Redesigning a minibinder against MraZ

The target is the transcriptional regulator MraZ from a Tissierellia bacterium, possibly a single domain of it: MFGQNTHAVDPKGRVNIPMKFRDKLGETFYLVKSTDQCLDVFPAPAWEELQRKIQQASQFNKAIKDYQRIVISSAVESSTDRQGRVLIPQNLRDFAQIEKEIMIAGLGERLEIWALDKWNERYAVEDVDMDAIAEELAKLGV

The starting minibinder has 65 residues: SAEEEIELEAAIRRLEHIIILLERLLEKLRSSGKDDAKHKRKIRRAERLLAIARAIAERVRRALQ

Modelled complex:
Amino acid sequence: MFGQNTHAVDPKGRVNIPMKFRDKLGETFYLVKSTDQCLDVFPAPAWEELQRKIQQASQFNKAIKDYQRIVISSAVESSTDRQGRVLIPQNLRDFAQIEKEIMIAGLGERLEIWALDKWNERYAVEDVDMDAIAEELAKLGV
Amino acid sequence: SAEEEIELEAAIRRLEHIIILLERLLEKLRSSGKDDAKHKRKIRRAERLLAIARAIAERVRRALQ
């Protein structure tokens, strides 16, 4: 799932899922709080695999167990209605500071839902430090 | 190990952020209409960093498979 689309949230908290993502998302999917002040949207198979990985790792790692509590406890099982809309619960909208305008971004095996102003703030090019990026890529490439 | 896989997932998210940021930077730089040497160096550097970020992301995704 790839691409970026702006959308509006209706007064009840529903958003249209882009048609290009609906088949890959499947009938059942999960809305989850992200560490990036956005929402993650996982297809059910991708969510189940992530839960499996976290559970295996948490047996031996307290930090991962704490991560499990934050991420898994926030998950809301969801589906689209006949018009391709999903309800974003109020507590998830509050977490992501979603009011009206959003960005829906496809990132391979998941979607992200951002308040549009938070998306534009996160990806403001005026603050790009290419020296810092080069340094980070060197660390990630090892 | 499952710990290594979670660290690789975090690395992928960081690389995805870098890729999006560089793509938006390039879009802005290319649309500016400037063509001086300093501007062209910025474009080429951003292009090289984007290629590096994409290559690392590909390696990390393969390691997660």
């Amino acid at each position: 799932m790839f691409g970026q689309n702006t959308h509006a949230v209706d007064p009840k908290g529903r958003v249209n899922i882009p048609m290009k993502f609906r088949d890959k998302l499947g009938e059942t999917f999960y809305l989850v709080k992200s560490t990036d002040q956005c929402l993650d949207v996982f297809p059910a198979p991708a969510w189940e695999e992530l839960q499996r990985k976290i559970q295996q790792a948490s047996q031996f790692n307290k930090a991962i167990k704490d991560y499990q509590r934050i991420v898994i406890s926030s998950a809301v099982e969801s589906s689209t209605d006949r018009q391709g809309r999903v309800l974003i619960p109020q507590n998830l909208r509050d977490f992501a500071q979603i009011e009206k305008e959003i960005m829906i971004a496809g990132l391979g095996e998941r979607l992200e839902i951002w308040a549009l102003d938070k998306w534009n703030e996160r990806y403001a090019v005026e603050d790009v430090d290419m020296d810092a990026i080069a340094e980070e890529l060197a660390k990630l490439g090892v | 190990s499952a710990e290594e896989e979670i660290e690789l997932e975090a690395a992928i998210r960081r690389l995805e952020h870098i890729i999006i940021l560089l793509e938006r930077l390039l879009e802005k730089l290319r649309s500016s209409g400037k063509d001086d040497a300093k501007h062209k160096r910025k474009i080429r550097r951003a292009e090289r960093l984007l290629a590096i970020a994409r290559a690392i992301a590909e390696r990390v995704r393969r390691a997660l498979q």

Every structure, and every gain, loss or tie in binding, is computed rather than measured.

1. Problem: The binder's Glu16 forms a salt bridge with the target's Arg110, while its Leu25, Arg45 and, marginally, Ala46 touch target Met130. Would a design with lysine in place of Glu16, asparagine in place of both Leu25 and Arg45, and glycine in place of Ala46 bind less well than the start? Solution: Yes, far less well, by prediction. No reliable complex emerges, though charge repulsion and lost packing are plausible causes. The start remains the parent, the best design so far and the basis for the next.

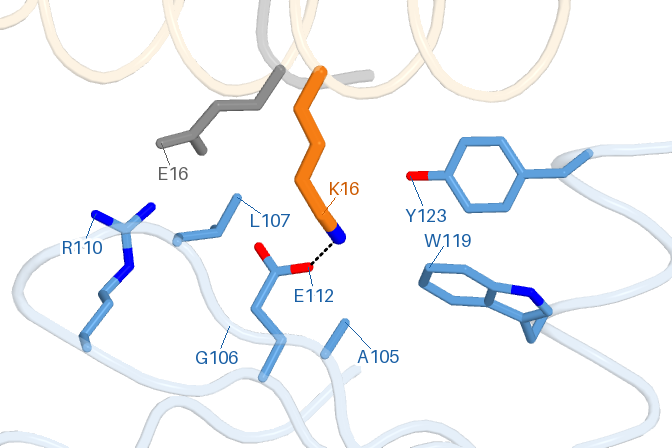
Lysine in place of Glu16 near target Leu107 and Arg110, with the old side chain gray, the new one orange and target residues blue. These views use one predicted model apiece and draw its polar contacts as dashes; only those that persist from model to model count as bonds in the text.

2. Problem: Binder Ala2 rests against target Gln56 and Ala57, and binder Leu15 against target Leu140. Do glutamine in place of Ala2 and tryptophan in place of Leu15 weaken or strengthen the grip? Solution: They weaken the predicted grip sharply. The binder cannot be placed with confidence, so crowding by the larger side chains is only a guess.

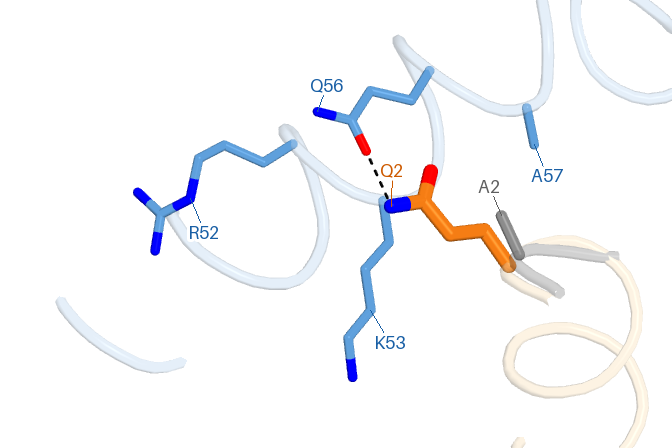
Glutamine in place of Ala2, beside target Gln56 and Ala57.

3. Problem: Binder Glu16 touches target Leu107 as well as Arg110, and binder Ala53 meets target Leu137. Do arginine in place of Glu16 and valine in place of Ala53 strengthen binding? Solution: No, computed binding gets much weaker. Arg16 puts a positive charge beside target Arg110, probably turning attraction into repulsion. Val53 still meets Leu137, but the binder's Leu49 and Ile52 lose it, so added bulk may also hurt.

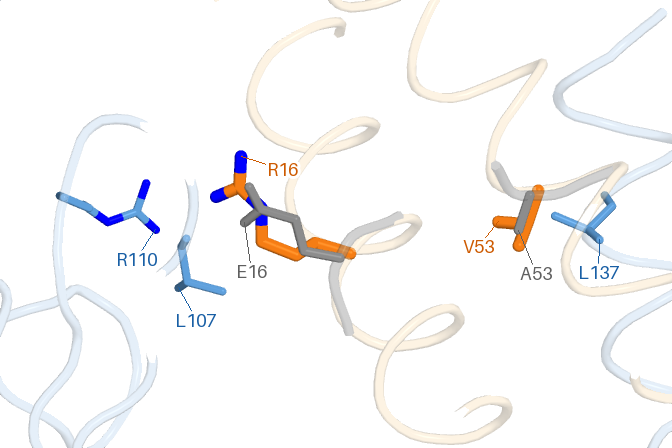
Arginine in place of Glu16 and valine in place of Ala53, with target Leu107, Arg110 and Leu137.

4. Problem: The binder's Ile20 and Leu21 lie against target Tyr123, its Ile52 meets target Leu137, and its Ala11 grazes target Leu140. Are asparagine in place of Ala11, serine in place of Ile20 and phenylalanine in place of both Leu21 and Ile52 enhancing, neutral or detrimental? Solution: Strongly detrimental to predicted affinity. Hydrophobic packing may be disrupted, but there is no dependable structure to show it.

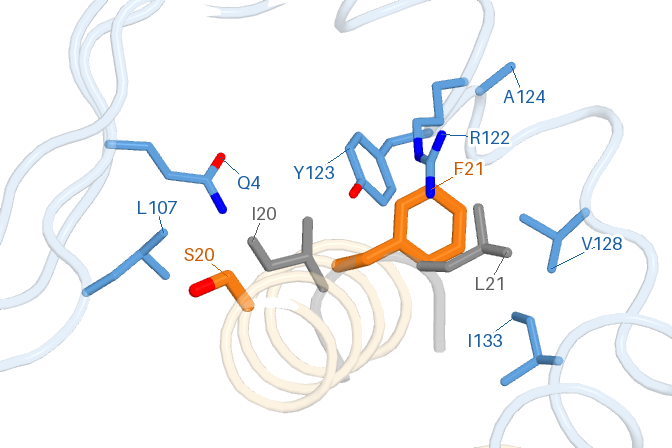
Phenylalanine in place of Leu21 and serine in place of Ile20, near target Tyr123 and Val128.

5. Problem: Binder Arg14 pairs with target Glu136, and binder Leu25 nestles among target Val125, Val128 and Met130. With valine in place of Arg14 and phenylalanine in place of Leu25, would the design bind less well than the parent? Solution: Yes, it is expected to. Phe25 keeps the same partners, while Val14 touches target Glu136 and Leu140 but cannot form the salt bridge, a likely cost.

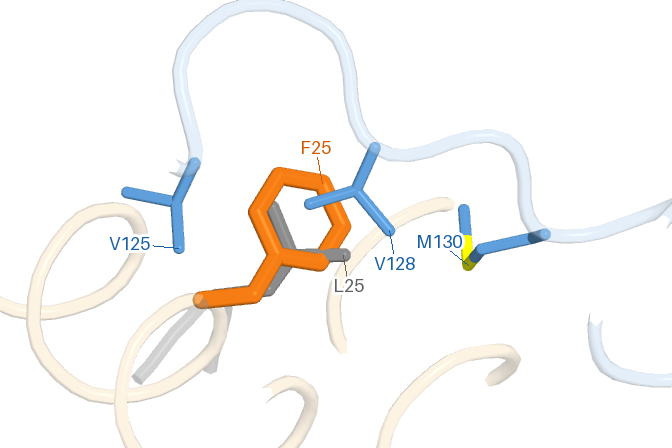
Phenylalanine in place of Leu25, with target Val125, Val128 and Met130.

6. Problem: On the binder, Glu3 skims target Ala57 and its neighbors, Glu5 touches target Lys53, Ile18 meets target Glu136 and Leu137, and Leu21 spans target Tyr123 and Val128. Do tyrosine in place of Glu3, arginine in place of Glu5, valine in place of Ile18 and methionine in place of Leu21 loosen or tighten the grip? Solution: The modelled grip loosens greatly. Tyr3 finds no lasting partner, Arg5 faces the positive Lys53, Val18 hardly reaches the target, and Met21 misses Val128. Repulsion and thinner packing may both contribute.

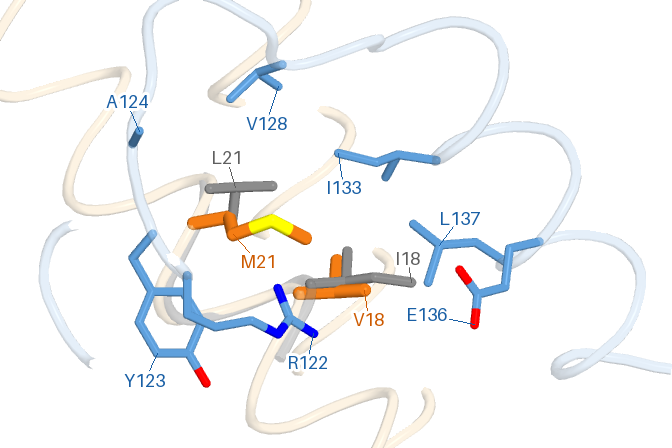
Methionine in place of Leu21 and valine in place of Ile18, near target Tyr123, Val128 and Leu137.

7. Problem: Binder Ile6 sits against target Ile54 and Ile64, and binder His17 hydrogen-bonds to target Arg122. Does binding strengthen with tryptophan in place of Ile6, methionine in place of His17, and isoleucine in place of both Glu3 (near target Ala57) and Ala53 (on target Leu137)? Solution: No, predicted binding is far weaker. The bound arrangement is too uncertain to reveal why.

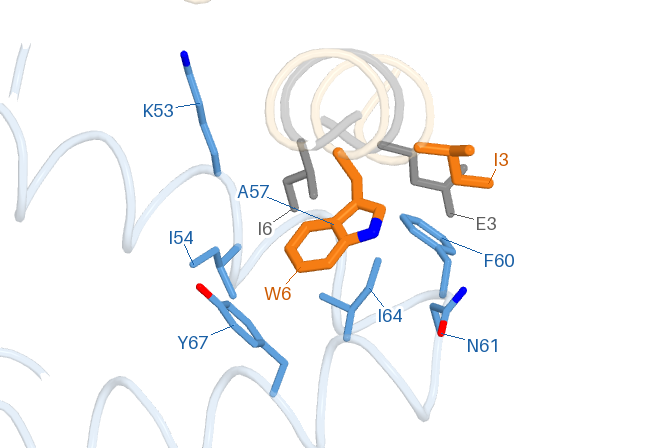
Tryptophan in place of Ile6 and isoleucine in place of Glu3, near target Ile54, Ala57 and Ile64.

8. Problem: Binder Arg14 bridges to target Glu136, and binder Ile20 lies on target Trp119 and Tyr123. How do tyrosine in place of Arg14 and leucine in place of Ile20 rate: enhancing, neutral or detrimental? Solution: Detrimental to computed affinity. Tyr14 touches target Glu136 and Leu140 without a salt bridge, and Leu20 trades Trp119 for target Leu107. Either loss could matter.

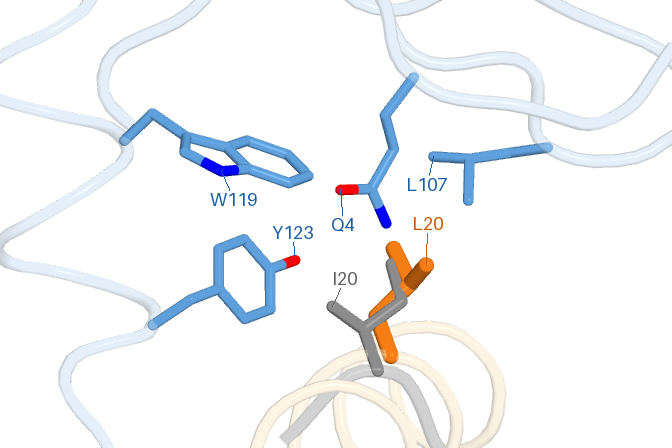
Leucine in place of Ile20, with target Leu107, Trp119 and Tyr123.

9. Problem: Binder Ala10 has no stable partner, while binder Glu16 meets target Leu107 and Arg110. Would a design with phenylalanine in place of Ala10 and glutamine in place of Glu16 bind less well? Solution: No, it is predicted to bind better, and it becomes the parent. Phe10 reaches target Tyr67, and Gln16 hydrogen-bonds to Arg110 and the Leu107 backbone. Binder Arg13 gains a salt bridge to target Asp36, and binder His17 switches from target Arg122 to Glu112. Aromatic packing and an amide that both donates and accepts hydrogen bonds may each help, but their effects cannot be separated.

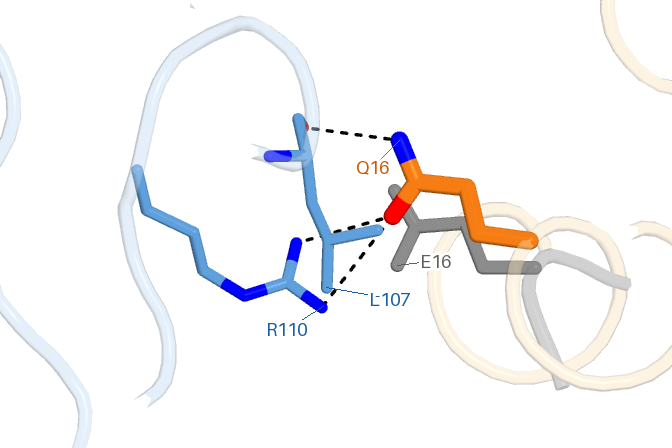
Glutamine in place of Glu16, with target Leu107 and Arg110.

10. Problem: In this parent, Glu3 contacts target Asn61 and Ile64, and binder Leu22 rests on target Ile133. Do tryptophan in place of Glu3 and tyrosine in place of Leu22 weaken or strengthen the hold? Solution: They weaken the predicted hold severely. Trp3 only brushes the surface. Tyr22 adds target Val128 and Met130, but binder Leu25 loses Met130, suggesting that the ring displaces a useful neighbor.

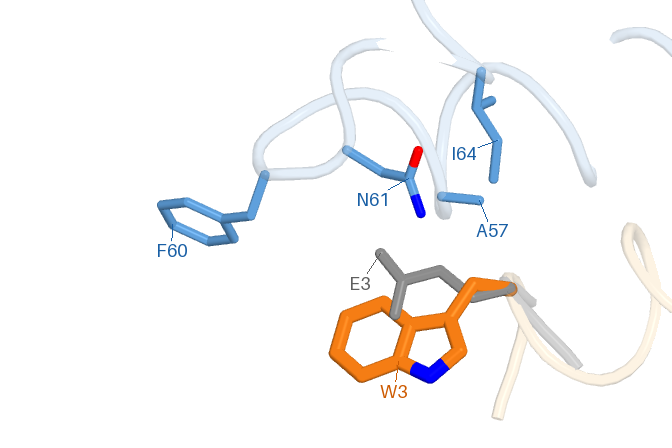
Tryptophan in place of Glu3, near target Ala57, Asn61 and Ile64.

11. Problem: The binder's Glu5 and Glu9 pair with target Lys53, its Arg13 pairs with target Asp36, Asp40 and Glu112 close to the positive Arg110, and its Val60 lacks a regular partner. Do aspartate in place of Glu5, isoleucine in place of Glu9, lysine in place of Arg13 and histidine in place of Val60 strengthen binding? Solution: Yes, modelled binding improves, and all four substitutions pass into the new parent. Asp5 keeps its salt bridge, while Ile9 makes only glancing contact. Lys13 retains both target aspartates and hydrogen-bonds to target Ser34 and Thr35, and His60 bonds to the backbone of target Leu140. The added hydrogen bonds and less repulsion from Arg110 may explain the gain.

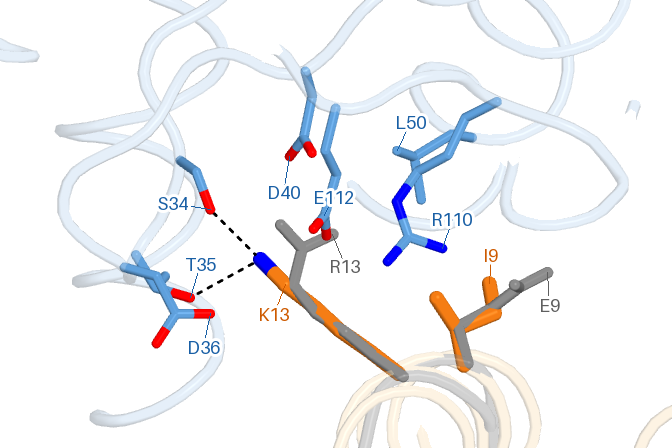
Lysine in place of Arg13 and isoleucine in place of Glu9, near target Thr35, Asp36, Asp40 and Leu50.

12. Problem: Neither Glu7 nor Glu27 of the binder touches the target consistently. Are methionine in place of Glu7 and alanine in place of Glu27 enhancing, neutral or detrimental? Solution: About neutral for predicted affinity, so the parent stays. The new side chains also lack steady contacts, which probably explains the tie.

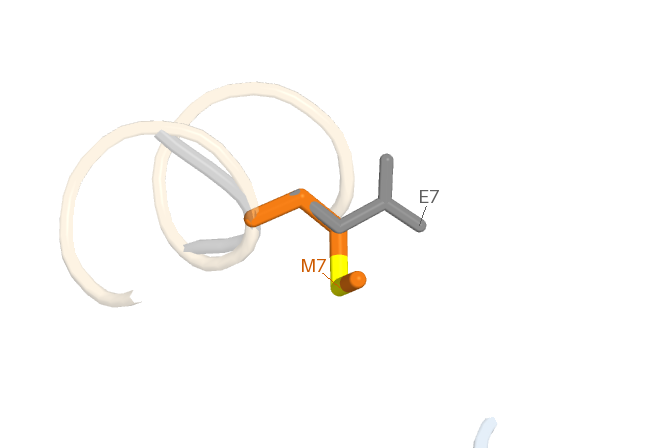
Methionine in place of Glu7, with no target residue near enough to draw.

13. Problem: Binder Leu22 and Ala53 touch target Ile133 and Leu137, respectively. Would phenylalanine in place of Leu22 and tyrosine in place of Ala53 make the design bind less well? Solution: Yes, computed binding falls steeply. Both rings keep those partners and Phe22 adds target Met130, but binder Leu15 leaves target Leu140 and binder Ile18 leaves target Glu136. The extra bulk seems to shift the surrounding packing.

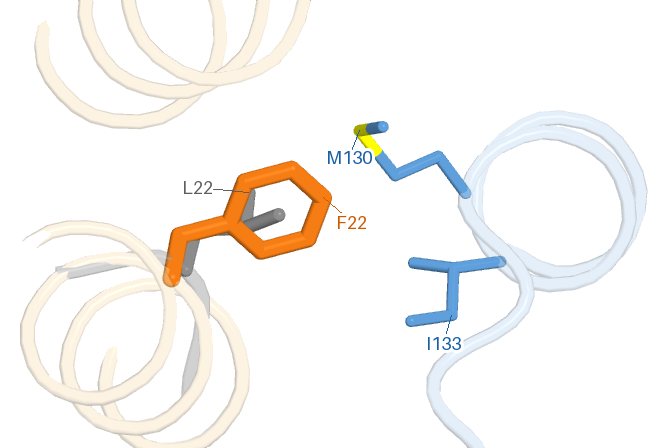
Phenylalanine in place of Leu22, with target Met130 and Ile133.

14. Problem: The binder's Ala11 grazes target Leu140, its Arg14 pairs with target Glu136, and its Leu21 and Arg24 lean on target Tyr123. Is the grip weaker or stronger with glycine in place of Ala11, glutamate in place of Leu21, and phenylalanine in place of both Arg14 and Arg24? Solution: Weaker, by prediction. Glu21 gains a salt bridge to target Arg122 but loses target Val128. Phe14 gives up the Glu136 salt bridge, and Phe24 a hydrogen bond to the Tyr123 backbone. The losses apparently outweigh the gains.

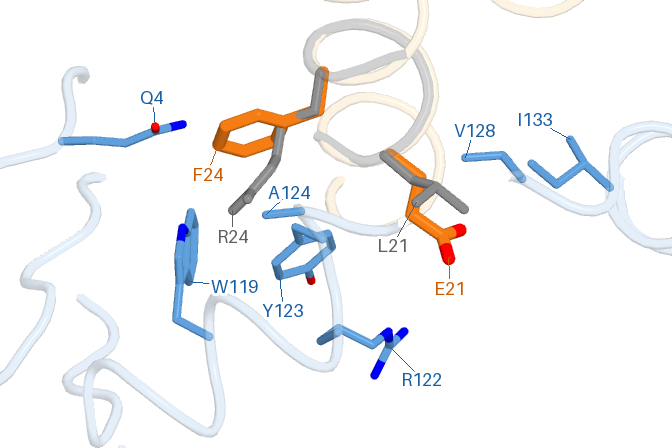
Glutamate in place of Leu21 and phenylalanine in place of Arg24, near target Arg122, Tyr123 and Val128.

15. Problem: Binder Lys13 engages target Ser34, Thr35, Asp36 and Asp40, and binder Leu21 covers target Tyr123 and Val128. Do serine in place of Lys13 and valine in place of Leu21 strengthen binding? Solution: No, expected binding gets weaker. Val21 keeps both partners, but Ser13 bonds only to target Arg110, and binder Phe10 loses target Tyr67. A short, uncharged serine is probably a poor match for this acidic site.

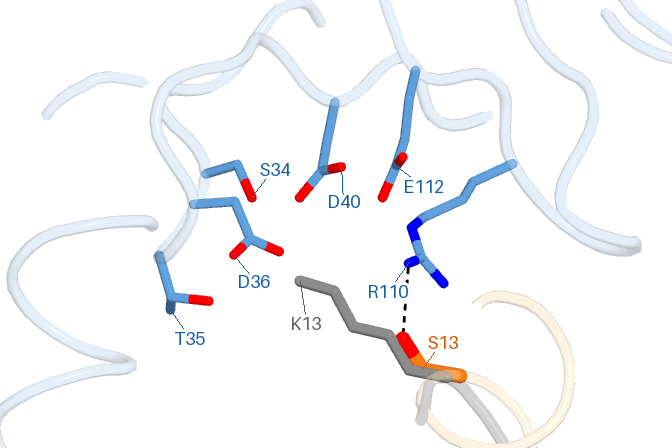
Serine in place of Lys13, near target Asp36, Asp40 and Arg110.

16. Problem: Binder Arg45 touches target Met130 and pairs with target Asp131, while binder Arg59 hydrogen-bonds to the backbone of target Gly141. Is the effect of lysine in place of Arg45 and glutamate in place of Arg59 enhancing, neutral or detrimental? Solution: Roughly neutral for modelled affinity, and the parent is kept. Lys45 preserves the salt bridge and the Met130 contact. Glu59 lets go of the target, suggesting that the backbone bond is dispensable.

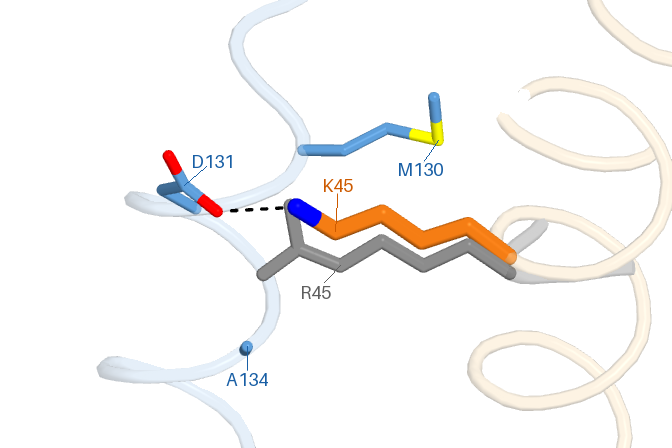
Lysine in place of Arg45, with target Met130, Asp131 and Ala134.

17. Problem: Binder Lys28 touches target Val125 and pairs with target Glu126, while binder Ile56 meets target Leu137 and Gly141. Would a design with phenylalanine in place of Lys28 and lysine in place of Ile56 bind less well? Solution: No, it is predicted to bind about as well, and the parent stands. Phe28 still touches Val125, and Lys56 lies along Leu137 and bonds to its backbone, perhaps offsetting the lost salt bridge.

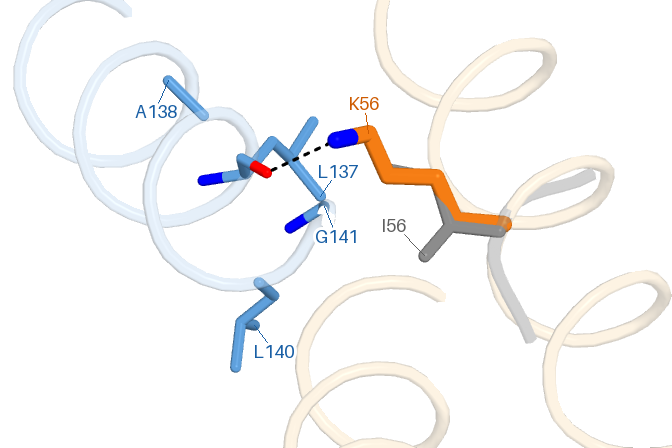
Lysine in place of Ile56, near target Leu137 and Gly141.

Design 11 is the best overall and is predicted to bind far better than the start. It inherits Phe10 and Gln16 from design 9 and adds Asp5, Ile9, Lys13 and His60.

Its sequence is: SAEEDIELIFAIKRLQHIIILLERLLEKLRSSGKDDAKHKRKIRRAERLLAIARAIAERHRRALQ

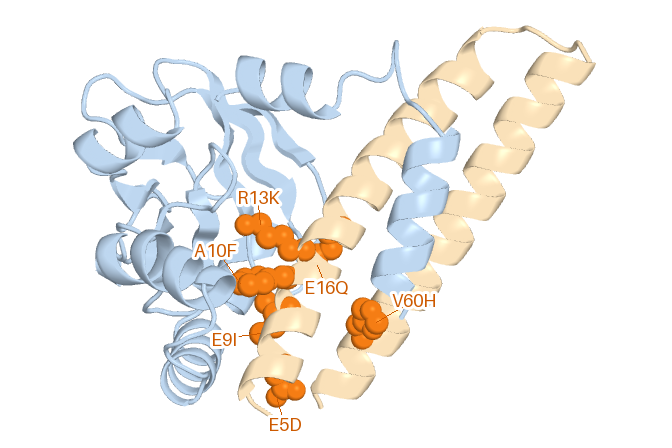
The final complex, with the target pale blue, the binder pale orange and the side chains that differ from the start as orange spheres.

The predictions favor a binder that covers the target's hydrophobic surface with aliphatic side chains. On the binder's first helix, Ile6 meets target Ile54 and Ile64, while Leu15, Ile18, Ile20, Leu21, Leu22 and Leu25 line the target from Trp119 to Leu140. On its second helix, Leu49, Ile52 and a small Ala53 gather around target Leu137.

Around that core, they favor a binder with an aromatic ring at 10 for target Tyr67, lysine at 13 for target Asp36 and Asp40, arginine at 14 for target Glu136, glutamine at 16 for target Leu107 and Arg110, and histidine at 60 for the target's Leu140 backbone. Binder positions 7, 27, 28, 45, 56 and 59 appear to tolerate the substitutions tried.

The predictions disfavor a positive charge at binder position 16, rings at 22, larger residues at 53, replacing Leu21, and losing the charge at 13 or 14. Every design changes several residues at once, so each of these preferences is an inference from combined effects.